Target R31 is the residue to watch at this site. It is a positively charged arginine on a helical face that is otherwise mostly greasy, with I24, L27, V64 and M68 close by, so a binder has to satisfy a charge and cover oil at the same time. The target is a copper chaperone from Sinomicrobium, possibly one domain of a longer protein; such proteins carry copper ions to partner proteins.

Target sequence: MKKEIPAIVEIFRTDITDPVRADICALVLSRHFPHAGIDFDLEDTDHILRIEDSDIDPEGIISVLKSMGITGDLL

The binder is an antibody Fv. Residues are numbered sequentially along each chain as shown, not by an antibody scheme.

Starting heavy and light chains: VH: EVQLVQSGAEVKKPGESLRISCKGSGYDLDFAFIEWVRQMPGKGLEWMGDIVLYNSATTYSPSFQGHVTISADKSISTAYLQWSSLKASDTAMYYCARENTPEEFSIGYWGQGTLVTVSS VL: DIVMTQTPLSLPVTPGEPASISCKSSQSLLHSQVKRNLLTWYLQKPGQSPQLLIYWASYRASGVPDRFSGSGSGTDFTLKISRVEAEDVGVYYCQNGLSKPFTFGQGTKLEIK

Modelled complex:
Amino acid sequence: MKKEIPAIVEIFRTDITDPVRADICALVLSRHFPHAGIDFDLEDTDHILRIEDSDIDPEGIISVLKSMGITGDLL
Amino acid sequence: EVQLVQSGAEVKKPGESLRISCKGSGYDLDFAFIEWVRQMPGKGLEWMGDIVLYNSATTYSPSFQGHVTISADKSISTAYLQWSSLKASDTAMYYCARENTPEEFSIGYWGQGTLVTVSS
Amino acid sequence: DIVMTQTPLSLPVTPGEPASISCKSSQSLLHSQVKRNLLTWYLQKPGQSPQLLIYWASYRASGVPDRFSGSGSGTDFTLKISRVEAEDVGVYYCQNGLSKPFTFGQGTKLEIK
């Protein structure tokens, strides 16, 4: 309950350009990773996905993106 | 494209066991949530629970926790709903559904339903 | 559990006339991260599986005619049909999409009178 474990931040490049698709993606990710902070910066040329959590599985994130037809690369 | 095909109607007696199935096709369903919904005769829809095929992670509505088992076999893209001992009150239409699709921003694909009748 | 309350439960309508269905939730359905109201509308036509009409309170699903519209936020939501057609008969349900259990409203049966 206390935030005694340092939060980890991972940054992903994506091919998401549509804000509605980004919202769907954020909802799907939040159901799979219910404690994660999820933010998109679609104005960045890399269409950034930022994930913040105490424990992050980058391969799991990429796999969920792929299941939605989204390309994601860990930066 | 996305299809959810459910197993056929069942007529059972109280106390019997039953497992019904929901087979998905069309796209990789491993990370999708498959939902189960009950509709008692003449009544509305009731959310029972869901499962992710990839790791069989399940969540039950409190009303159904301990009364049914939701499970999956991801090798054949199939989710299951199971009773160890049916009651007459389990008579209902059972739907499986998928809330998310990466293709169309659509959050609702429904199976055709499985009618379960439990009577003496 | 979030309680979803629909009114009316029965809605007789003359073809060509508008229809309006209310759905109220016991808690706000606004998702804190994505800032969307996670309220879904379905239609179950006689003898059929439910079908998605509206997601996120106001977004029409693919293939849904534009005579259907959703509005509202927080705890109060409305589904409107601008001109009812015979094919619109059935039972309309709202559903909480914010937190499990994803409860449904009681349903509104739309009938041609």

In the starting design, heavy-chain E35 and D50 form salt bridges with target R31, while heavy-chain F33 and light-chain F102 lie against it. Light-chain K100 sits near it with the same charge. Light-chain H31, V34, L38 and W56 cover target L27, and light-chain R36 pairs with target D23. Heavy-chain F31 reaches target H32, S63, V64 and S67.

Everything here is computed: a model predicts each complex, and the gains and losses in binding come from scoring those predictions, not from the bench.

Each variant below starts from the incumbent, the best design so far.

## Variant 1: heavy-chain Y54E + light-chain Q33N

Heavy-chain Y54, in CDR-H2, has no lasting contact with the target. Light-chain Q33, in CDR-L1, lightly grazes target A36 and I38. The pair is predicted to be helpful, and this variant becomes the incumbent. Yet E54 still reaches nothing, and N33 keeps only a faint touch on I38. The contacts don't explain the gain, and nothing here separates the two mutations.

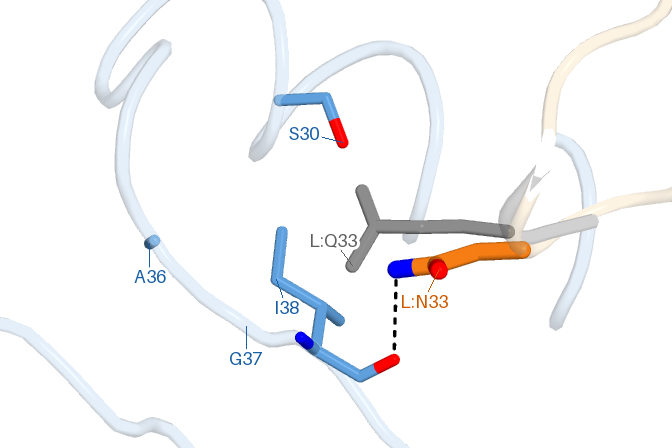
Light-chain Q33N, with the old side chain in gray, the new one in orange and target S30, A36, G37 and I38 in blue. Here and below, any dashes link polar atoms that lie close in one sampled model; the text follows the consensus of the predictions, so the two can differ.

## Variant 2: heavy-chain V52M + light-chain N33W

Heavy-chain V52, in CDR-H2, rests on target H32, and light-chain N33 just reaches target I38. Predicted affinity falls sharply with both changed, so the incumbent stays. The model no longer settles on a reliable placement, which leaves no new contacts to read. Both replacements are larger than the originals, so crowding is a plausible cause, at either position or both.

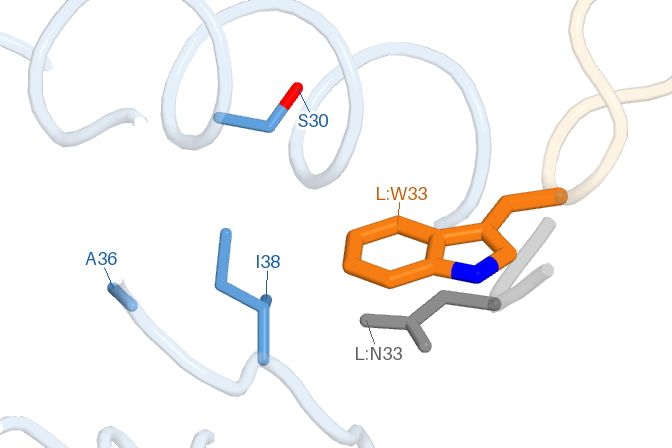
Light-chain N33W near target S30, A36 and I38.

## Variant 3: heavy-chain F33Q

Heavy-chain F33, in CDR-H1, lies against target R31 and H32. Swapping it for glutamine is predicted to be very harmful, and the incumbent holds. Here too the predicted complex loses its definition. Because this mutation is alone, the loss belongs to it: glutamine is polar and has no aromatic ring, so it probably can't replace the broad surface F33 offers.

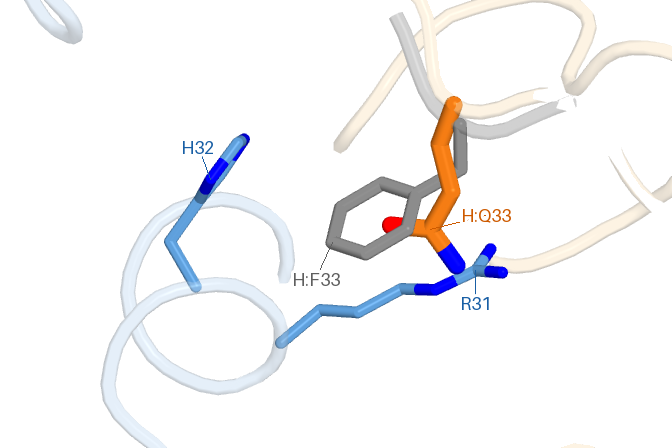
Heavy-chain F33Q, laid onto the earlier design's pose, with target R31 and H32.

## Variant 4: light-chain W56F

Light-chain W56, in CDR-L2, now covers target I24 and L27. Predicted affinity rises when it becomes phenylalanine, and the variant takes over as incumbent. F56 touches target V20, D23, I24 and L27, while light-chain R36 adds packing against D23 and light-chain Y59 settles on V20. Phenylalanine is smaller but still aromatic and greasy, which may let this edge fit more closely.

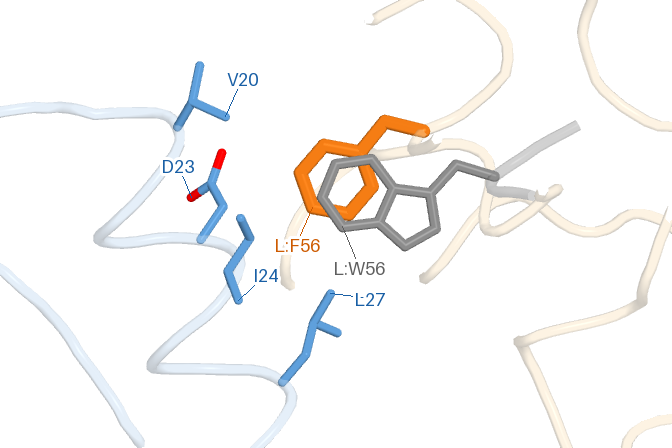
Light-chain W56F with target V20, D23, I24 and L27.

## Variant 5: heavy-chain A32H + heavy-chain F105Y

Heavy-chain A32, in CDR-H1, makes no lasting contact, and heavy-chain F105, in CDR-H3, sits on target I24. Together the mutations are predicted to be helpful, giving a new incumbent. The heavy-chain H32 side chain hydrogen-bonds to the backbone of target S67 and packs there too; Y105 stays on I24. In exchange, heavy-chain F31 gives up its packing on target H32 and V64. The new hydrogen bond is a likely contributor, since alanine's side chain can't form one, but the pair isn't separated.

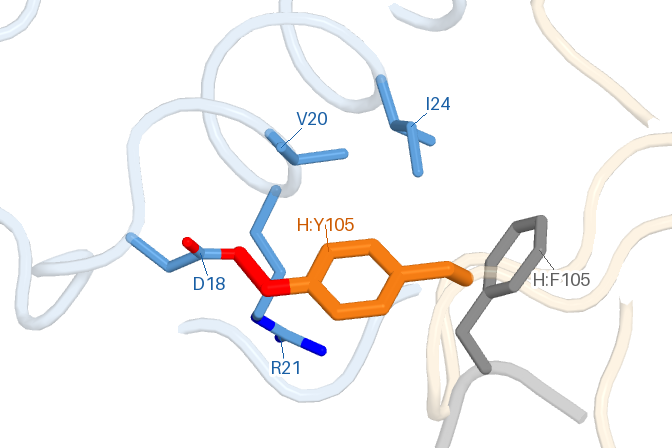
Heavy-chain F105Y with target D18, V20, R21 and I24.

## Variant 6: light-chain Y55F + light-chain Y59R

Light-chain Y55, a framework residue, grazes target I24, and Y59, in CDR-L2, packs against target V20. The double mutation is predicted to be harmful, and the incumbent is kept. Oddly, the contacts look no poorer: F55 now packs on I24, R59 still covers V20, and heavy-chain P102 also reaches I24. One possible cost is placing a charged arginine against greasy V20, though the contacts don't prove it.

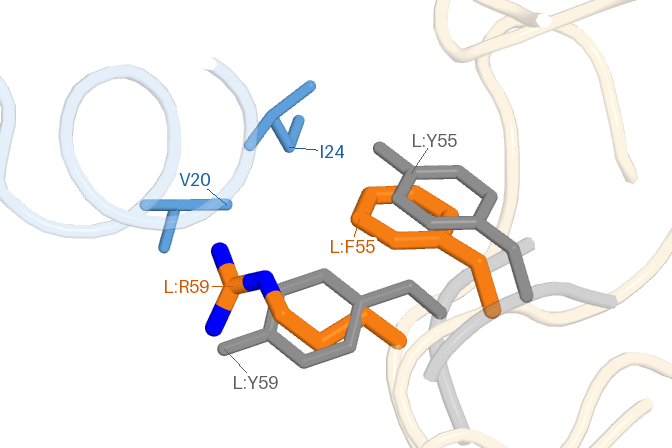
Light-chain Y59R and Y55F with target V20 and I24.

## Variant 7: heavy-chain F33E + light-chain F102Y

Both phenylalanines lie against target R31, and heavy-chain F33 also covers target H32. With both replaced, predicted affinity falls a long way; the incumbent remains. Light-chain Y102 does gain a hydrogen bond to R31, and heavy-chain F31 picks up packing on target H32, V64 and S67. But E33 only skims R31, and the salt bridges from heavy-chain E35 and D50 disappear. A likely reading is that another acid near R31 doesn't make up for the lost aromatic surface.

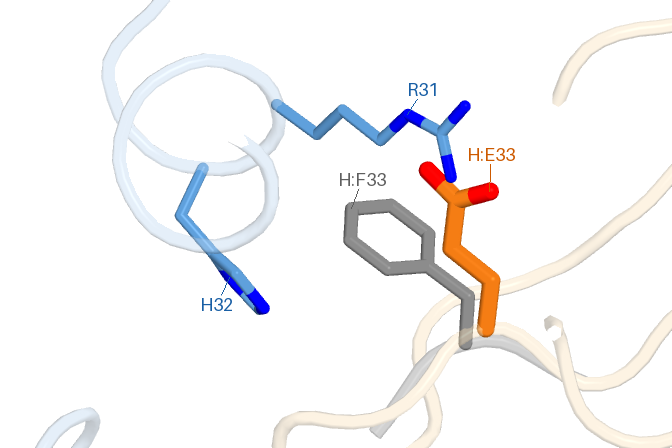
Heavy-chain F33E with target R31 and H32.

## Variant 8: heavy-chain D50E

Heavy-chain D50, in CDR-H2, forms a salt bridge with target R31. Lengthening it to glutamate is predicted to be harmless: affinity hardly moves, and the incumbent stays in place. E50 keeps the salt bridge, and light-chain K100 no longer crowds R31 with its matching charge. The preserved negative charge probably explains the near tie.

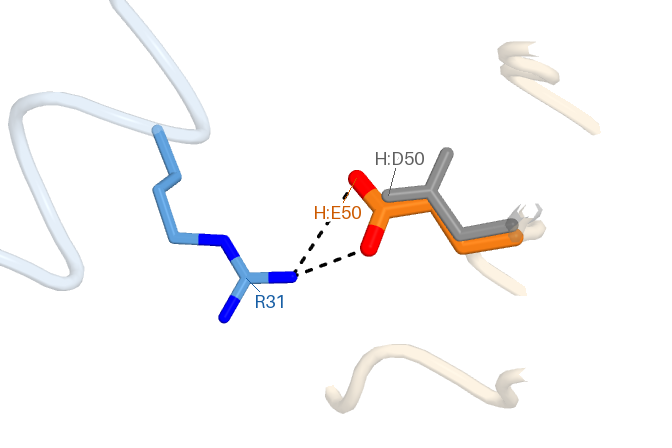
Heavy-chain D50E with target R31.

## Variant 9: light-chain L38Y

Light-chain L38, in CDR-L1, packs against target L27. Tyrosine here is predicted to be very harmful, so the incumbent is unchanged. The model finds no dependable arrangement for the complex. Tyrosine is bulkier than leucine and carries a polar hydroxyl, either of which could upset a greasy contact.

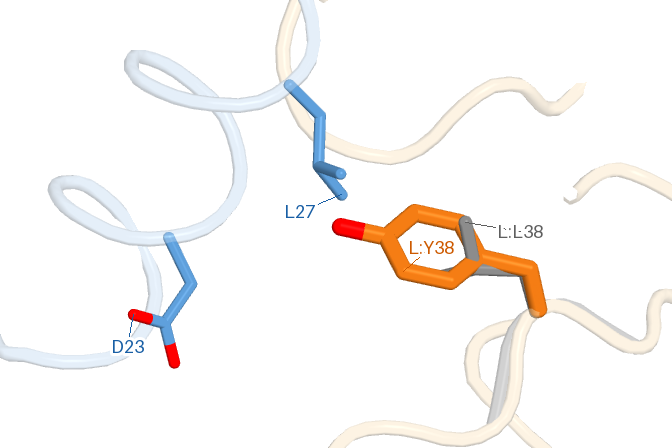
Light-chain L38Y, laid onto the earlier design's pose, with target D23 and L27.

## Variant 10: light-chain H31Y + light-chain Y55G

Light-chain H31, in CDR-L1, covers target L27, while Y55 makes a slight contact with target I24. The combination sends predicted affinity far down, and the incumbent survives. Y31 stays on L27 and even gains a hydrogen bond to target S30, but G55 touches nothing. Around them, light-chain N33 loses a hydrogen bond to the backbone of target I38, and V34 and F56 leave L27. Glycine removes a whole side chain and may loosen this edge, but H31Y can't be cleared of blame.

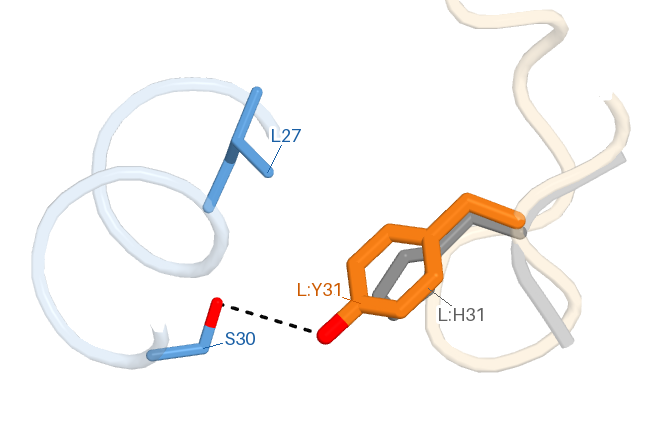
Light-chain H31Y with target L27 and S30.

## Variant 11: heavy-chain Y105H + heavy-chain I107L

Heavy-chain Y105 packs on target I24; heavy-chain I107, also in CDR-H3, has no lasting target contact. Predicted affinity rises, and this variant becomes the incumbent. H105 now touches I24 and L27 only lightly, and L107 touches nothing. The gains are elsewhere in the loop: heavy-chain E99 pairs with target R31, E103 with target R21, and P102 reaches target I70. Those two extra charge pairs are the likeliest source of the gain, though which mutation prompts them is unclear.

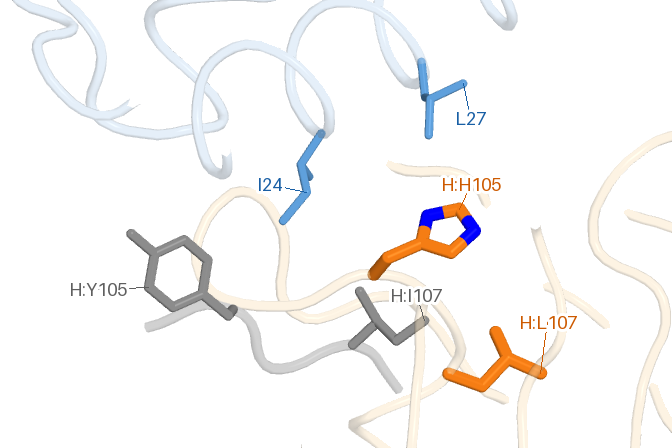
Heavy-chain Y105H and I107L, with the old binder laid onto the new pose and target I24 and L27 drawn.

## Variant 12: heavy-chain F31I + light-chain F56L

Heavy-chain F31 hydrogen-bonds through its backbone to target H32 and packs on target S63 and V64. Light-chain F56 covers target I24 and L27. Trading both rings for aliphatic chains is predicted to be very harmful, and the incumbent stands. I31 keeps the backbone bond and rests on V64 and S67, but L56 only brushes its old partners. Heavy-chain H32 also loses its bond to the S67 backbone. Less aromatic surface is a fair explanation, shared between the two positions.

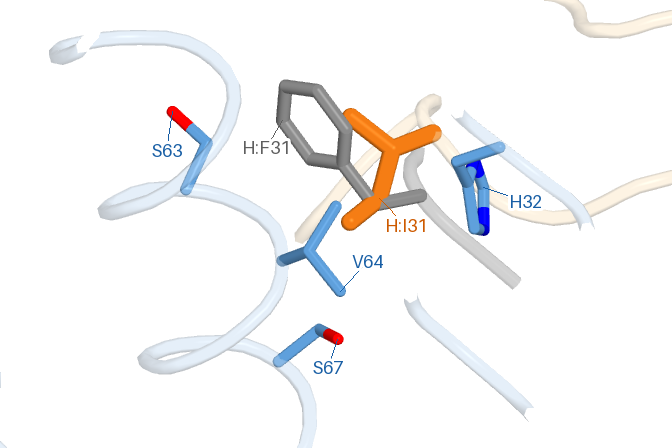
Heavy-chain F31I with target H32, S63, V64 and S67.

## Variant 13: heavy-chain F33I + light-chain Y59V

Heavy-chain F33 again spans target R31 and H32, and light-chain Y59 sits on target V20. Predicted affinity drops heavily, leaving the incumbent as it was. I33 still packs on R31 but not on target H32, and V59 no longer reaches the target. The hydrogen bonds from heavy-chain H32 to S67 and from light-chain N33 to I38 go as well. Both new side chains are greasy but smaller and lack a ring, so reach may be what's missing.

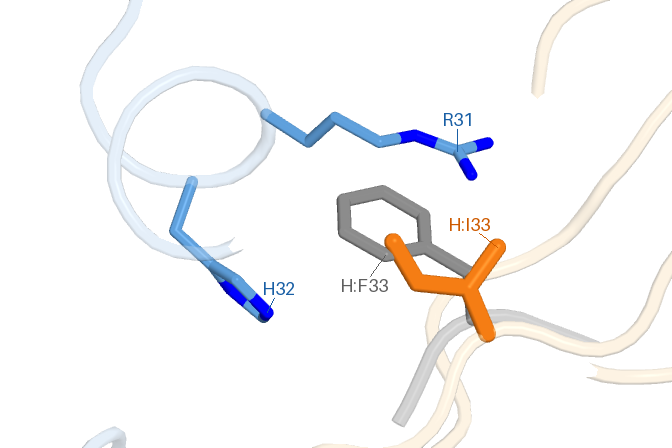
Heavy-chain F33I with target R31 and H32.

## Variant 14: light-chain Y59S + light-chain F102V

Light-chain Y59 covers target V20, and light-chain F102 lies on target R31. Losing both is predicted to be very harmful; the incumbent doesn't change. Neither S59 nor V102 holds a target contact, and the whole binder shifts. Heavy-chain P102 moves to target V28 and R31, while heavy-chain E35 loses its salt bridge with R31. Two smaller side chains probably leave this flank poorly anchored.

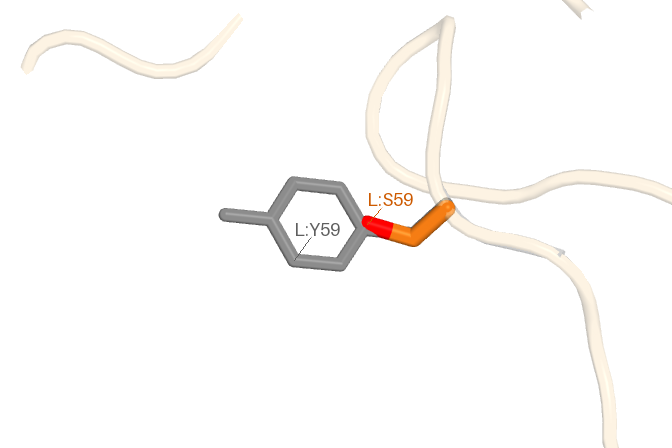
Light-chain Y59S, with the old binder laid onto the new pose and no target residue close enough to be drawn.

## Variant 15: heavy-chain F33L + light-chain F102L

These are the two phenylalanines that lie against target R31, with heavy-chain F33 also on target H32. With leucine at both, predicted affinity collapses, and the incumbent keeps its place. No trustworthy complex emerges, so there are no contacts to compare. Leucine is greasy but not aromatic, which suggests that oiliness alone doesn't suffice beside R31.

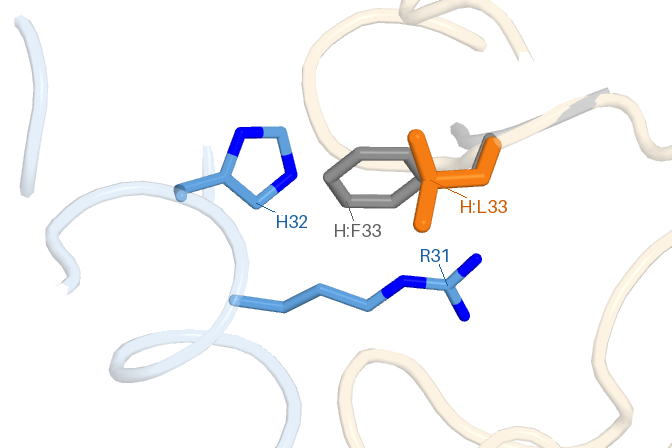
Heavy-chain F33L, laid onto the earlier design's pose, with target R31 and H32.

## The final design

Variant 11 is the overall best, with predicted affinity far above the start. It carries heavy-chain A32H, Y54E, F105H and I107L, plus light-chain Q33N and W56F.

Final heavy and light chains: VH: EVQLVQSGAEVKKPGESLRISCKGSGYDLDFHFIEWVRQMPGKGLEWMGDIVLENSATTYSPSFQGHVTISADKSISTAYLQWSSLKASDTAMYYCARENTPEEHSLGYWGQGTLVTVSS VL: DIVMTQTPLSLPVTPGEPASISCKSSQSLLHSNVKRNLLTWYLQKPGQSPQLLIYFASYRASGVPDRFSGSGSGTDFTLKISRVEAEDVGVYYCQNGLSKPFTFGQGTKLEIK

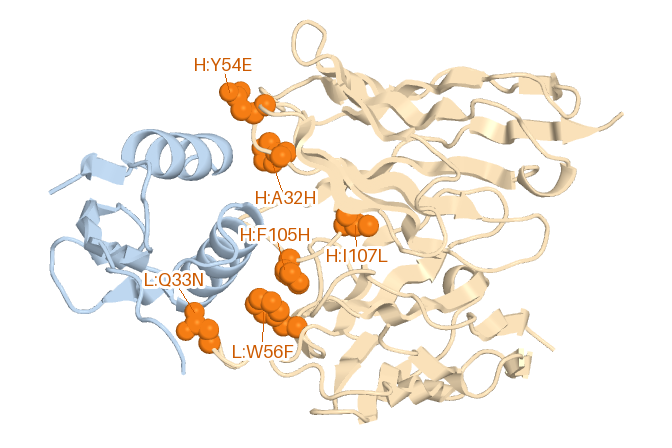
The whole final complex, with the target in pale blue, the binder in pale orange and the side chains that differ from the start as orange spheres.

## What this target wants from a binder

The predictions favor surrounding target R31 with both acids and aromatics. Heavy-chain position 50 needs an acid, and aspartate or glutamate serves. Heavy-chain E35, E99 and E103 look valuable for pairing with R31 and R21, though none was mutated directly. Heavy-chain position 33 should stay phenylalanine: glutamine fails alone, and glutamate, isoleucine and leucine all fail in company. Light-chain F102 is best kept too, but its replacements were never tested alone.

Over target L27 and I24, keep leucine at light-chain 38 and phenylalanine at light-chain 56. Tyrosine fails at the first, and phenylalanine beats tryptophan at the second. Tyrosine at light-chain 59 and phenylalanine at heavy-chain 31 also look worth keeping, with less certainty, because their substitutes were tested only in pairs.

At the polar edges, a histidine at heavy-chain 32 can bond to the S67 backbone, and a small asparagine at light-chain 33 can bond to that of I38. Heavy-chain 105 is more forgiving: phenylalanine, tyrosine and histidine all appear in successful designs. What to avoid is trading the aromatics around R31 for polar or merely greasy side chains, or forcing extra bulk into the L27 contact at light-chain 38.